Scientist: The target is a ferrous iron transporter FeoA-like domain-containing protein, with this sequence: MPITMIKVGETNIIKRITGNDETRRHLEHLGFVIGGNVTVVNEMAGDLIVNVKDARIALSKSMANRIMV

The starting design is a 93-residue minibinder: SEEARRLRLDVTAIDEEGREIPETYYVRFDKGIVKFVRELIEKLSKYGLIIIEIRAGGKSLTVVLPKEVSVEEKIKKLLRAMEWFVEEVEKAQ

Computed backbone of the complex, before any changes:
């Protein structure tokens, strides 16, 4: 399921990242890797702030939907 | 605090070939910030992926703005993220 469906404070393991190769490459560079942890820190009007590898990343809902847990 | 309101923005615009076009801005989070963000996003609207690292007070937040998000929504999302970030920096006191 996409990360947009997990609750604030929950940690999940990334199973897949969808989208074109360039988008996936940049998400991977930011720390979103298959088998890696992602934690939802906050939600603002459907957008998420997440923690990956000790970095805080703000994702639009559409971008967060590409991260499958 | 005044320090939390001085932001460094490390902006990377990424074209469809994956080339990164980096720029750095120093801005104050004040009444002029809406105009600044609008002008910035409008300038960058032709690129596919926009990545903005916001830095202040030794903390950072990275904002990812994909091509399919409209210009007006990109502006709103960045402003909300900047507001949240300033509050987080102020709380870290």
């Amino acid at each position: 399921m996409p990360i947009t469906m997990i609750k604030v404070g929950e940690t999940n393991i990334i199973k897949r990242i969808t989208g074109n190769d360039e988008t996936r490459r940049h998400l991977e560079h930011l720390g979103f890797v298959i088998g890696g942890n992602v934690t939802v820190v906050n939600e603002m009007a459907g957008d998420l702030i997440v923690n990956v590898k000790d970095a805080r990343i703000a994702l639009s809902k559409s971008m967060a939907n590409r991260i499958m847990v | 605090s005044e320090e939390a309101r001085r932001l460094r923005l490390d902006v990377t615009a990424i074209d469809e070939e994956g080339r990164e076009i980096p720029e750095t801005y120093y801005v104050r989070f004040d009444k002029g910030i809406v105009k600044f963000v609008r002008e910035l996003i409008e300038k960058l609207s032709k690129y596919g992926l926009i990545i903005i690292e916001i830095r202040a007070g030794g903390k950072s937040l990275t904002v990812v703005l994909p091509k399919e998000v409209s210009v007006e929504e990109k502006i709103k999302k960045l402003l909300r993220a900047m507001e949240w970030f300033v509050e987080e920096v102020e709380k870290a006191q």

Where do they meet?

Colleague: All structures and binding effects here are computed, not measured. The binder's fourth strand pairs with a target strand, Thr62 and Val64 making backbone hydrogen bonds to the target's Arg56–Ala58 stretch. On one side, the binder's sheet meets the target helix bearing His26. On the other, its second helix lies against target Met44, Asp47 and Ile49.

Scientist: Arg80, in that second helix, only grazes target Met44 and Ala45. Should p.Arg80Pro be considered a gain-of-binding mutant?

Colleague: No, it is predicted to lose binding heavily against the starting design. No reliable complex emerges. Proline lacks a backbone amide hydrogen and probably breaks the helix.

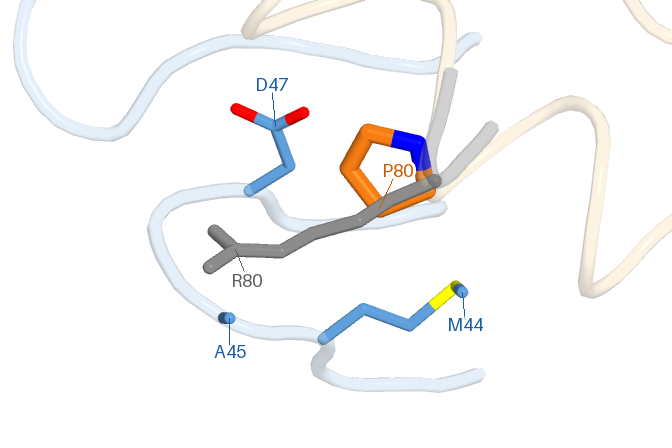
The p.Arg80Pro site with target Met44, Ala45 and Asp47, showing the old side chain in gray, the new in orange and target residues in blue. The close-ups each come from a single predicted structure, whose polar contacts are dashed; the text follows the consensus of the predictions, so the two can differ.

Scientist: Pro66, in a binder loop, rests on target Met63. Does p.Pro66Trp tighten or loosen the modelled complex?

Colleague: It loosens it in the model. Tryptophan reaches target His26, Leu27 and Leu30 as well as Met63, and binder Val64 picks up Leu30. But binder Leu61 loses target Ile57, and binder Val63 loses target Ala58, suggesting that the bulky ring disturbs the paired strands.

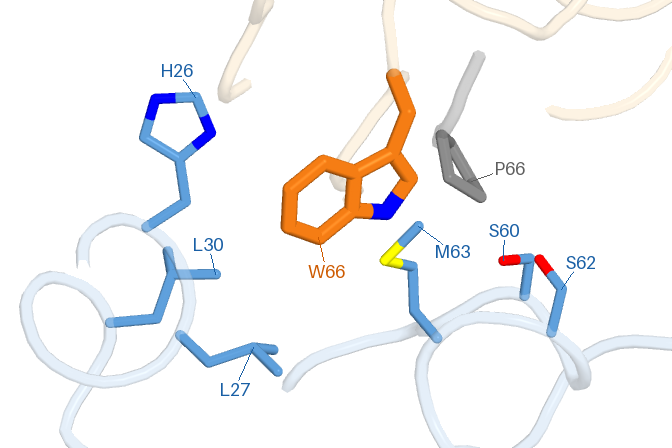
The p.Pro66Trp site with target His26, Leu27, Leu30 and Met63.

Scientist: Leu49, on the binder's third strand, touches target His26. Would p.Leu49Val outcompete the running best, still the starting design?

Colleague: No, it is expected to lose badly, with no dependable placement on the target. Valine may be too short to support the target helix.

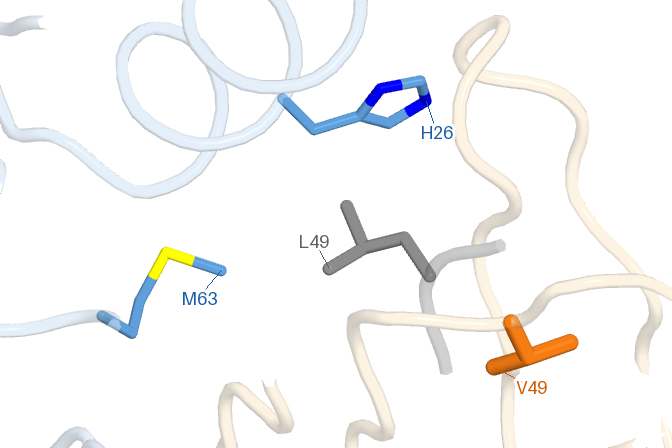
The p.Leu49Val mutant laid onto the earlier design's pose, with target His26 and Met63.

Scientist: Binder Thr62 bonds through its backbone to target Arg56 and Ala58 and lies against Ile57. Would p.Thr62Tyr disrupt binding?

Colleague: Yes, predicted binding is severely disrupted, and the pose becomes uncertain. Compact, beta-branched threonine suits a strand, whereas a large ring may crowd the pairing.

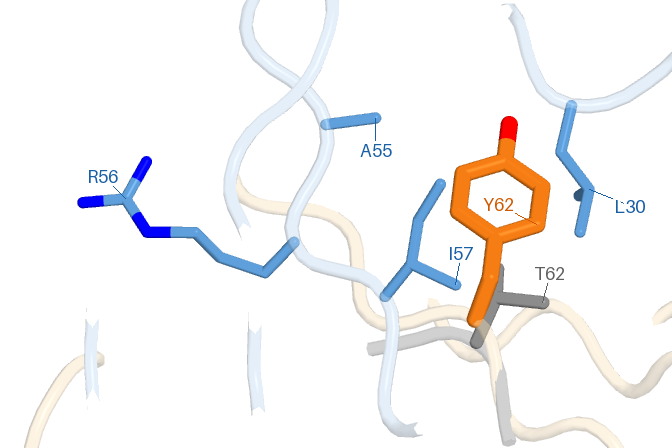
The p.Thr62Tyr site with target Leu30, Ala55, Arg56 and Ile57.

Scientist: Asp10, on the binder's first strand, has no lasting target contact. Does p.Asp10Leu count as a gain of binding?

Colleague: Yes, it gains predicted binding and becomes the running best. Leucine makes no lasting contact either, so the interface doesn't explain this. Leucine generally suits strands better than aspartate and may steady the fold.

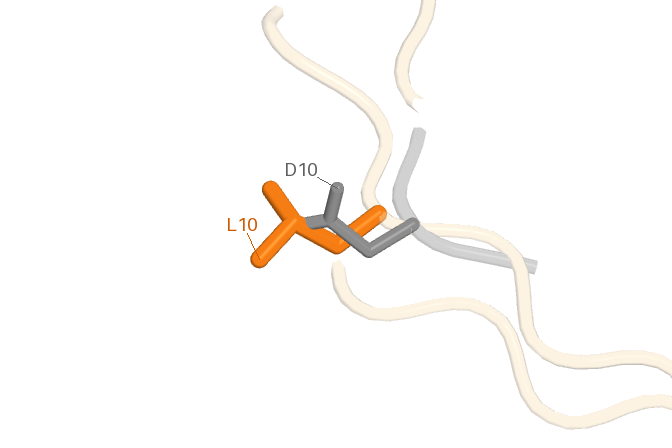
The p.Asp10Leu site, with no target residue close enough to draw.

Scientist: On the same strand, Ile14 leans on target His26. Does p.Ile14Leu tighten or loosen the complex?

Colleague: It tightens the modelled complex and is carried forward. Leucine still meets His26, while binder Trp84 gains target Val41. A small shift in docking may contribute, but the local contacts offer no clear reason.

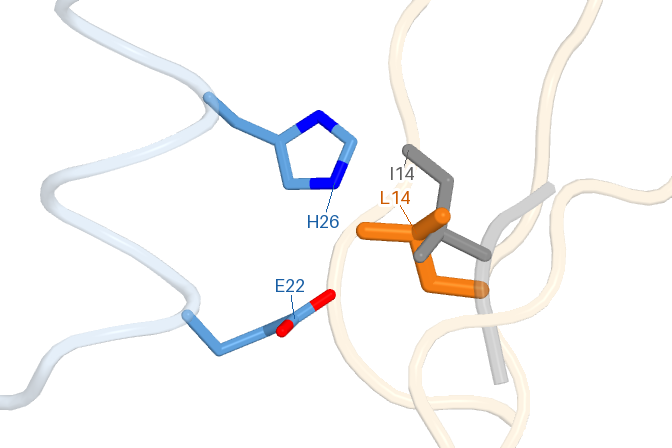
The p.Ile14Leu site with target Glu22 and His26.

Scientist: Back to binder Arg80, which skims target Met44 and Ala45. Would p.Arg80Val outcompete the running best?

Colleague: No, it is predicted to fall far behind. Valine settles against Met44, but binder Val63, Pro66 and Trp84 lose target Ala58, Ser60 and Val41, respectively. Like proline, valine favors helices less than arginine does, which may explain both results.

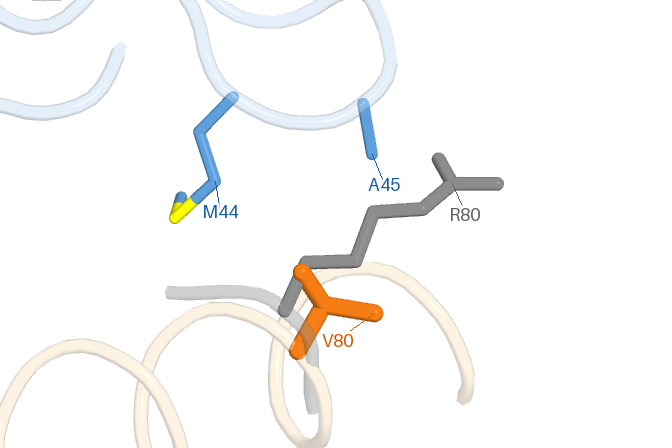
The p.Arg80Val site with target Met44 and Ala45.

Scientist: Val63, on the binder's pairing strand, sits against target Ala58. Would p.Val63Phe disrupt binding?

Colleague: Yes, greatly, according to the prediction. Phenylalanine keeps Ala58 and reaches target Asp47, but binder Lys77 stops packing against that aspartate. Binder Pro66 and Trp84 also lose target Ser60 and Val41. The ring probably wedges the surfaces apart.

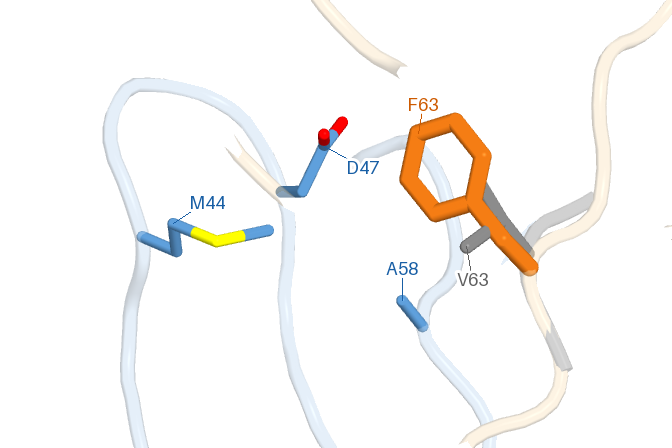
The p.Val63Phe site with target Met44, Asp47 and Ala58.

Scientist: Binder Leu14 contacts target His26. Should p.Leu14Arg be considered a gain-of-binding mutant?

Colleague: No, predicted binding is about the same, so leucine stays. Arginine has no stable target contact, and binder Glu16 comes near the like-charged target Glu22. This particular contact with His26 seems dispensable.

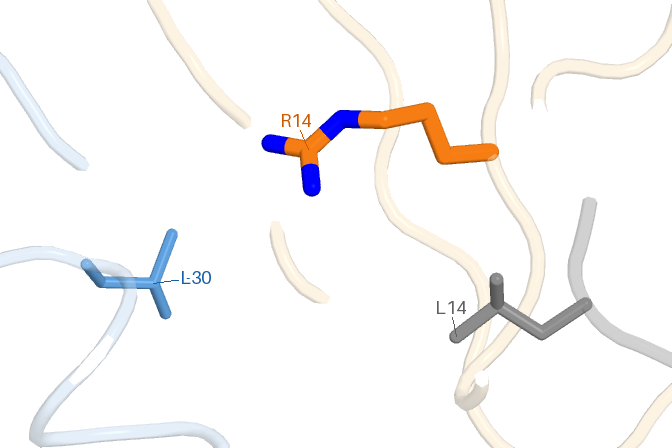
The p.Leu14Arg site with target Leu30, the old binder laid onto the new pose.

Scientist: Leu61, on the binder's pairing strand, nestles against target Arg56 and Ile57. Does p.Leu61Phe tighten or loosen the complex?

Colleague: It loosens the modelled complex drastically, leaving no trustworthy arrangement. A rigid aromatic ring may not fit where leucine does.

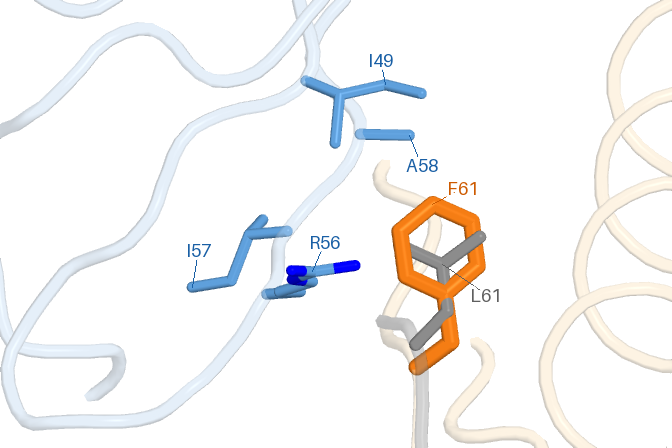
The p.Leu61Phe site with target Ile49, Arg56, Ile57 and Ala58.

Scientist: Binder loop residue Glu68, initially salt-bridged to target Arg66, now hydrogen-bonds to target Ser62. Would p.Glu68His outcompete the running best?

Colleague: No, it is expected to lose by a wide margin. With no convincing pose, there are no contacts to explain why. Histidine itself may be poorly accommodated in this loop.

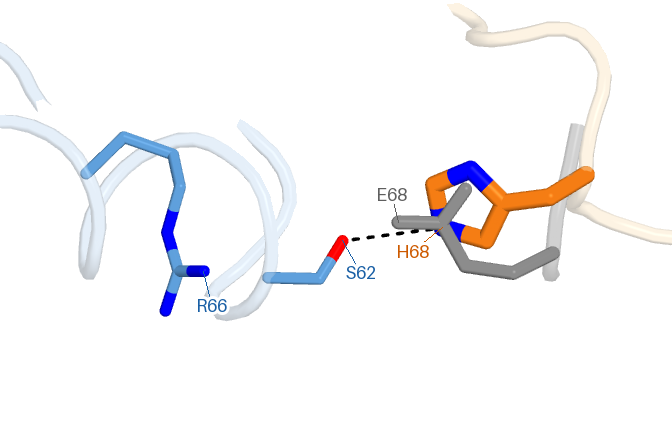
The p.Glu68His site with target Ser62 and Arg66.

Scientist: Trp84, on the binder's second helix, covers target Val41, Asn42, Met44 and Ile49. Would p.Trp84Ile disrupt binding?

Colleague: Yes, computed binding drops sharply. Isoleucine retains only Met44 and Ile49. This largely hydrophobic patch seems to need the breadth of the indole ring.

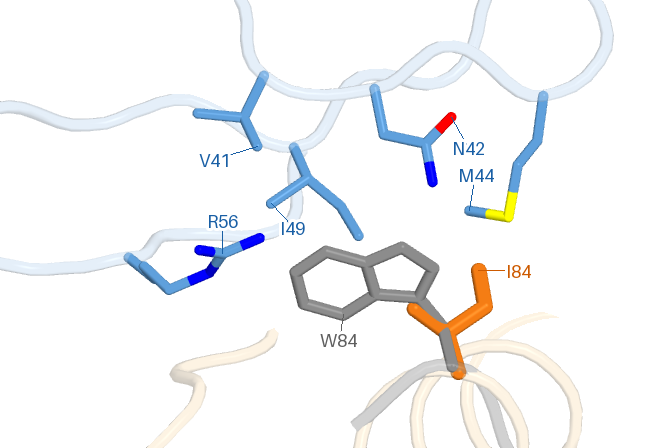
The p.Trp84Ile site with target Val41, Asn42, Met44 and Ile49.

Scientist: Lys77, on the same binder helix, lies against target Asp47 and forms a salt bridge with it. Is p.Lys77Leu a gain-of-binding mutant?

Colleague: Yes, it gains predicted binding, and the edit joins the running best. Leucine touches target Asp47 and Ser60, while target Met44 trades binder Trp84 for Arg80, and binder Pro66 loses Ser60. Burying charges costs hydration, so packing by a helix-friendly leucine may outweigh the lost salt bridge.

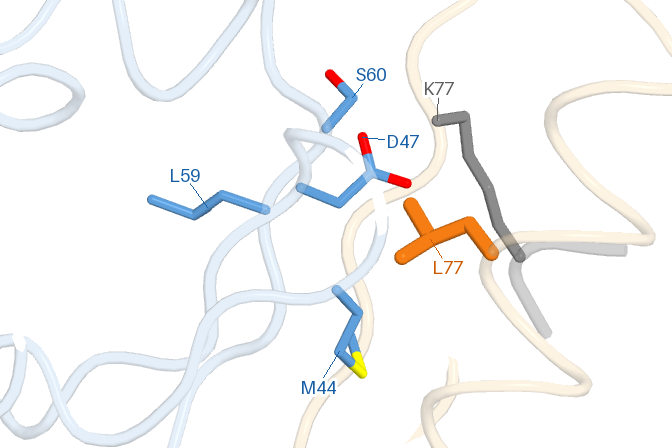
The p.Lys77Leu site with target Met44, Asp47, Leu59 and Ser60.

Scientist: Val69, in a binder loop, just brushes target Ser60 and Ser62. Does p.Val69Leu tighten or loosen the complex?

Colleague: Neither; modelled binding is essentially unchanged, and valine stays. Leucine meets Ser60 more fully, but binder Ile51 loses target His26, so the effects may cancel.

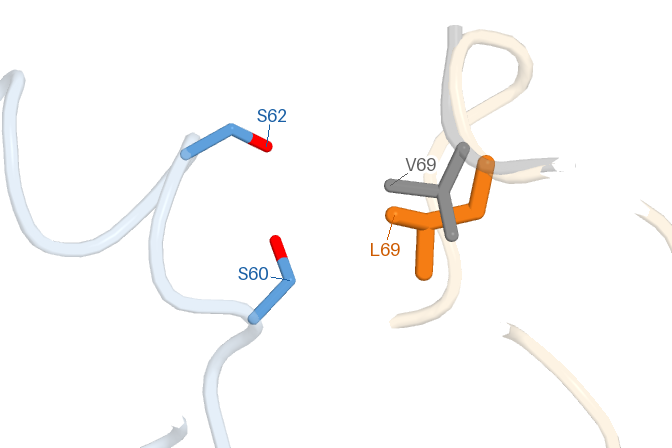
The p.Val69Leu site with target Ser60 and Ser62.

Scientist: Binder Leu61 still rests on target Arg56 and Ile57. Would p.Leu61Trp outcompete the running best?

Colleague: No, the prediction puts it far behind. Tryptophan keeps Arg56 but exchanges Ile57 for target Ile49. Binder Arg80 gains a salt bridge to target Asp47, and binder Trp84 swaps target Val41 for Met44. Together with phenylalanine, this suggests that aromatic bulk fits poorly here.

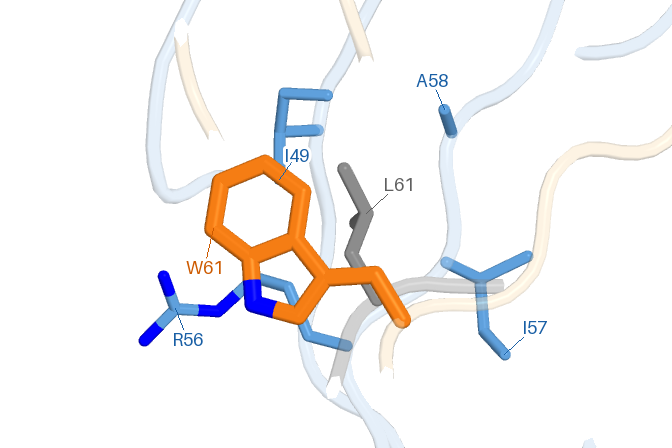
The p.Leu61Trp site with target Ile49, Arg56, Ile57 and Ala58.

Scientist: Binder Val64 makes a backbone hydrogen bond to target Ala58 and touches Leu59. Would p.Val64Ile disrupt binding?

Colleague: No, predicted binding looks undisturbed, though the edit isn't kept. Isoleucine preserves both contacts and adds target Ile57, while binder Leu61 and Pro66 gain target Ile49 and Thr23. Either beta-branched residue probably supports the pairing, and the added contacts bring no evident benefit.

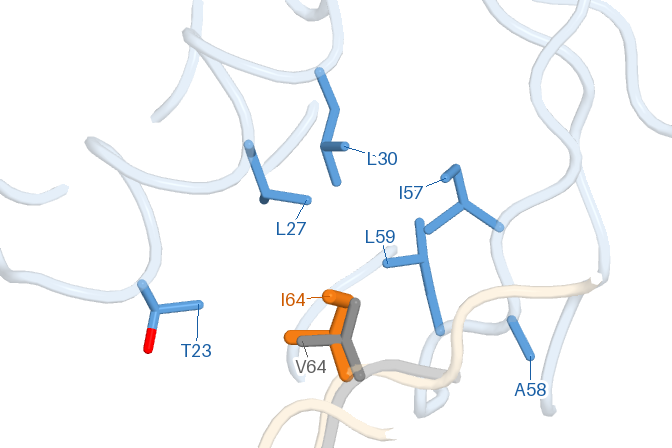
The p.Val64Ile site with target Thr23, Ile57, Ala58 and Leu59.

Scientist: Binder Glu68 now only skirts target Ser62 and Arg66. Should p.Glu68Gly be considered a gain of binding?

Colleague: No, it is predicted to be neutral, and glutamate stays. Glycine makes no persistent contact, while binder Pro66 regains target Ser60. Glutamate looks dispensable here, so the earlier loss may reflect histidine itself, although that mutant also still has Lys77.

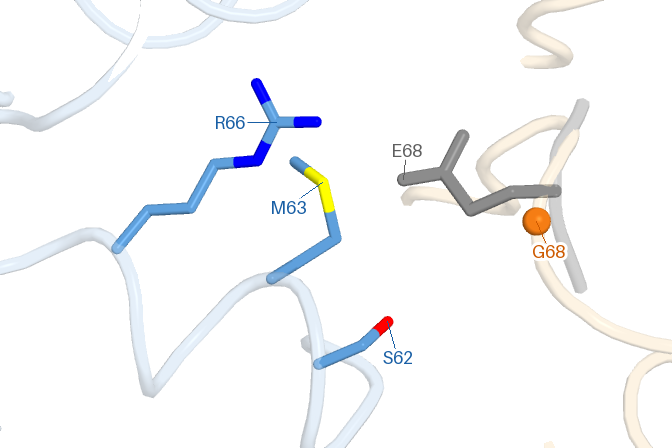
The p.Glu68Gly site with target Ser62, Met63 and Arg66.

Scientist: Gly32, in the binder's first helix, has no regular target contact. Does p.Gly32Ser tighten or loosen the complex?

Colleague: Neither, in the model, so the running best stands. Serine doesn't engage the target either, which probably explains the indifference.

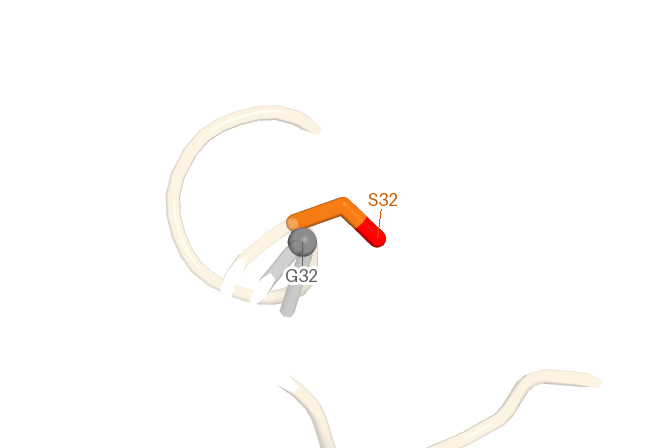
The p.Gly32Ser site, with no target residue near enough to show.

Scientist: Binder Leu14 still meets target His26. Would p.Leu14Val outcompete the running best?

Colleague: Plausibly not; they look evenly matched in the prediction, and leucine remains. Valine hardly reaches His26, again suggesting that this contact matters little. Why leucine beats isoleucine remains unexplained.

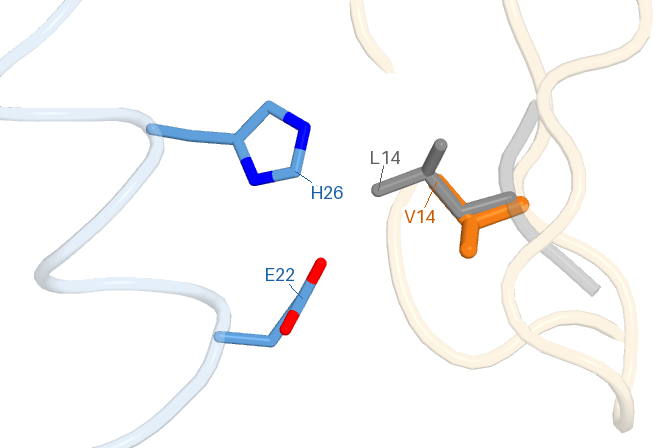
The p.Leu14Val site with target Glu22 and His26.

Scientist: Which design is best overall?

Colleague: The one carrying p.Asp10Leu + p.Ile14Leu + p.Lys77Leu. It is predicted to bind far better than the start, with a confidently modelled interface: SEEARRLRLLVTALDEEGREIPETYYVRFDKGIVKFVRELIEKLSKYGLIIIEIRAGGKSLTVVLPKEVSVEEKIKLLLRAMEWFVEEVEKAQ

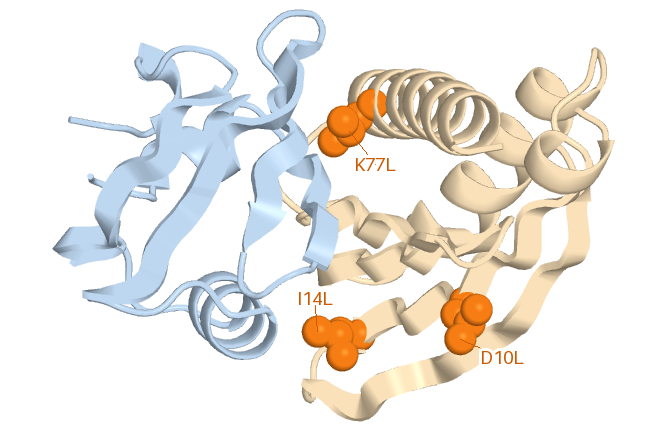
The whole final complex, with the target pale blue, the binder pale orange and side chains that differ from the start as orange spheres.

Scientist: So what does this target want from a binder?

Colleague: The predictions favor a strand paired with target Arg56–Ala58 and carrying modest side chains: leucine at binder position 61, threonine at 62, valine at 63, and valine or isoleucine at 64, followed by Pro66 against target Met63. On the binder's second helix, they favor broad Trp84 over target Val41, Asn42 and Ile49, helix-compatible Arg80, and leucine over lysine at 77. In its sheet, they favor Leu49 against target Thr23 and His26, and Leu10 away from the interface. Binder position 14 accepts leucine, valine or arginine, with isoleucine less favored.

They argue against aromatic bulk at binder positions 61, 62, 63 and 66, valine at 49, isoleucine at 84, proline or valine at 80, and histidine at 68. Extra contacts alone don't ensure better predicted binding, especially when they unsettle the packing around the paired strands.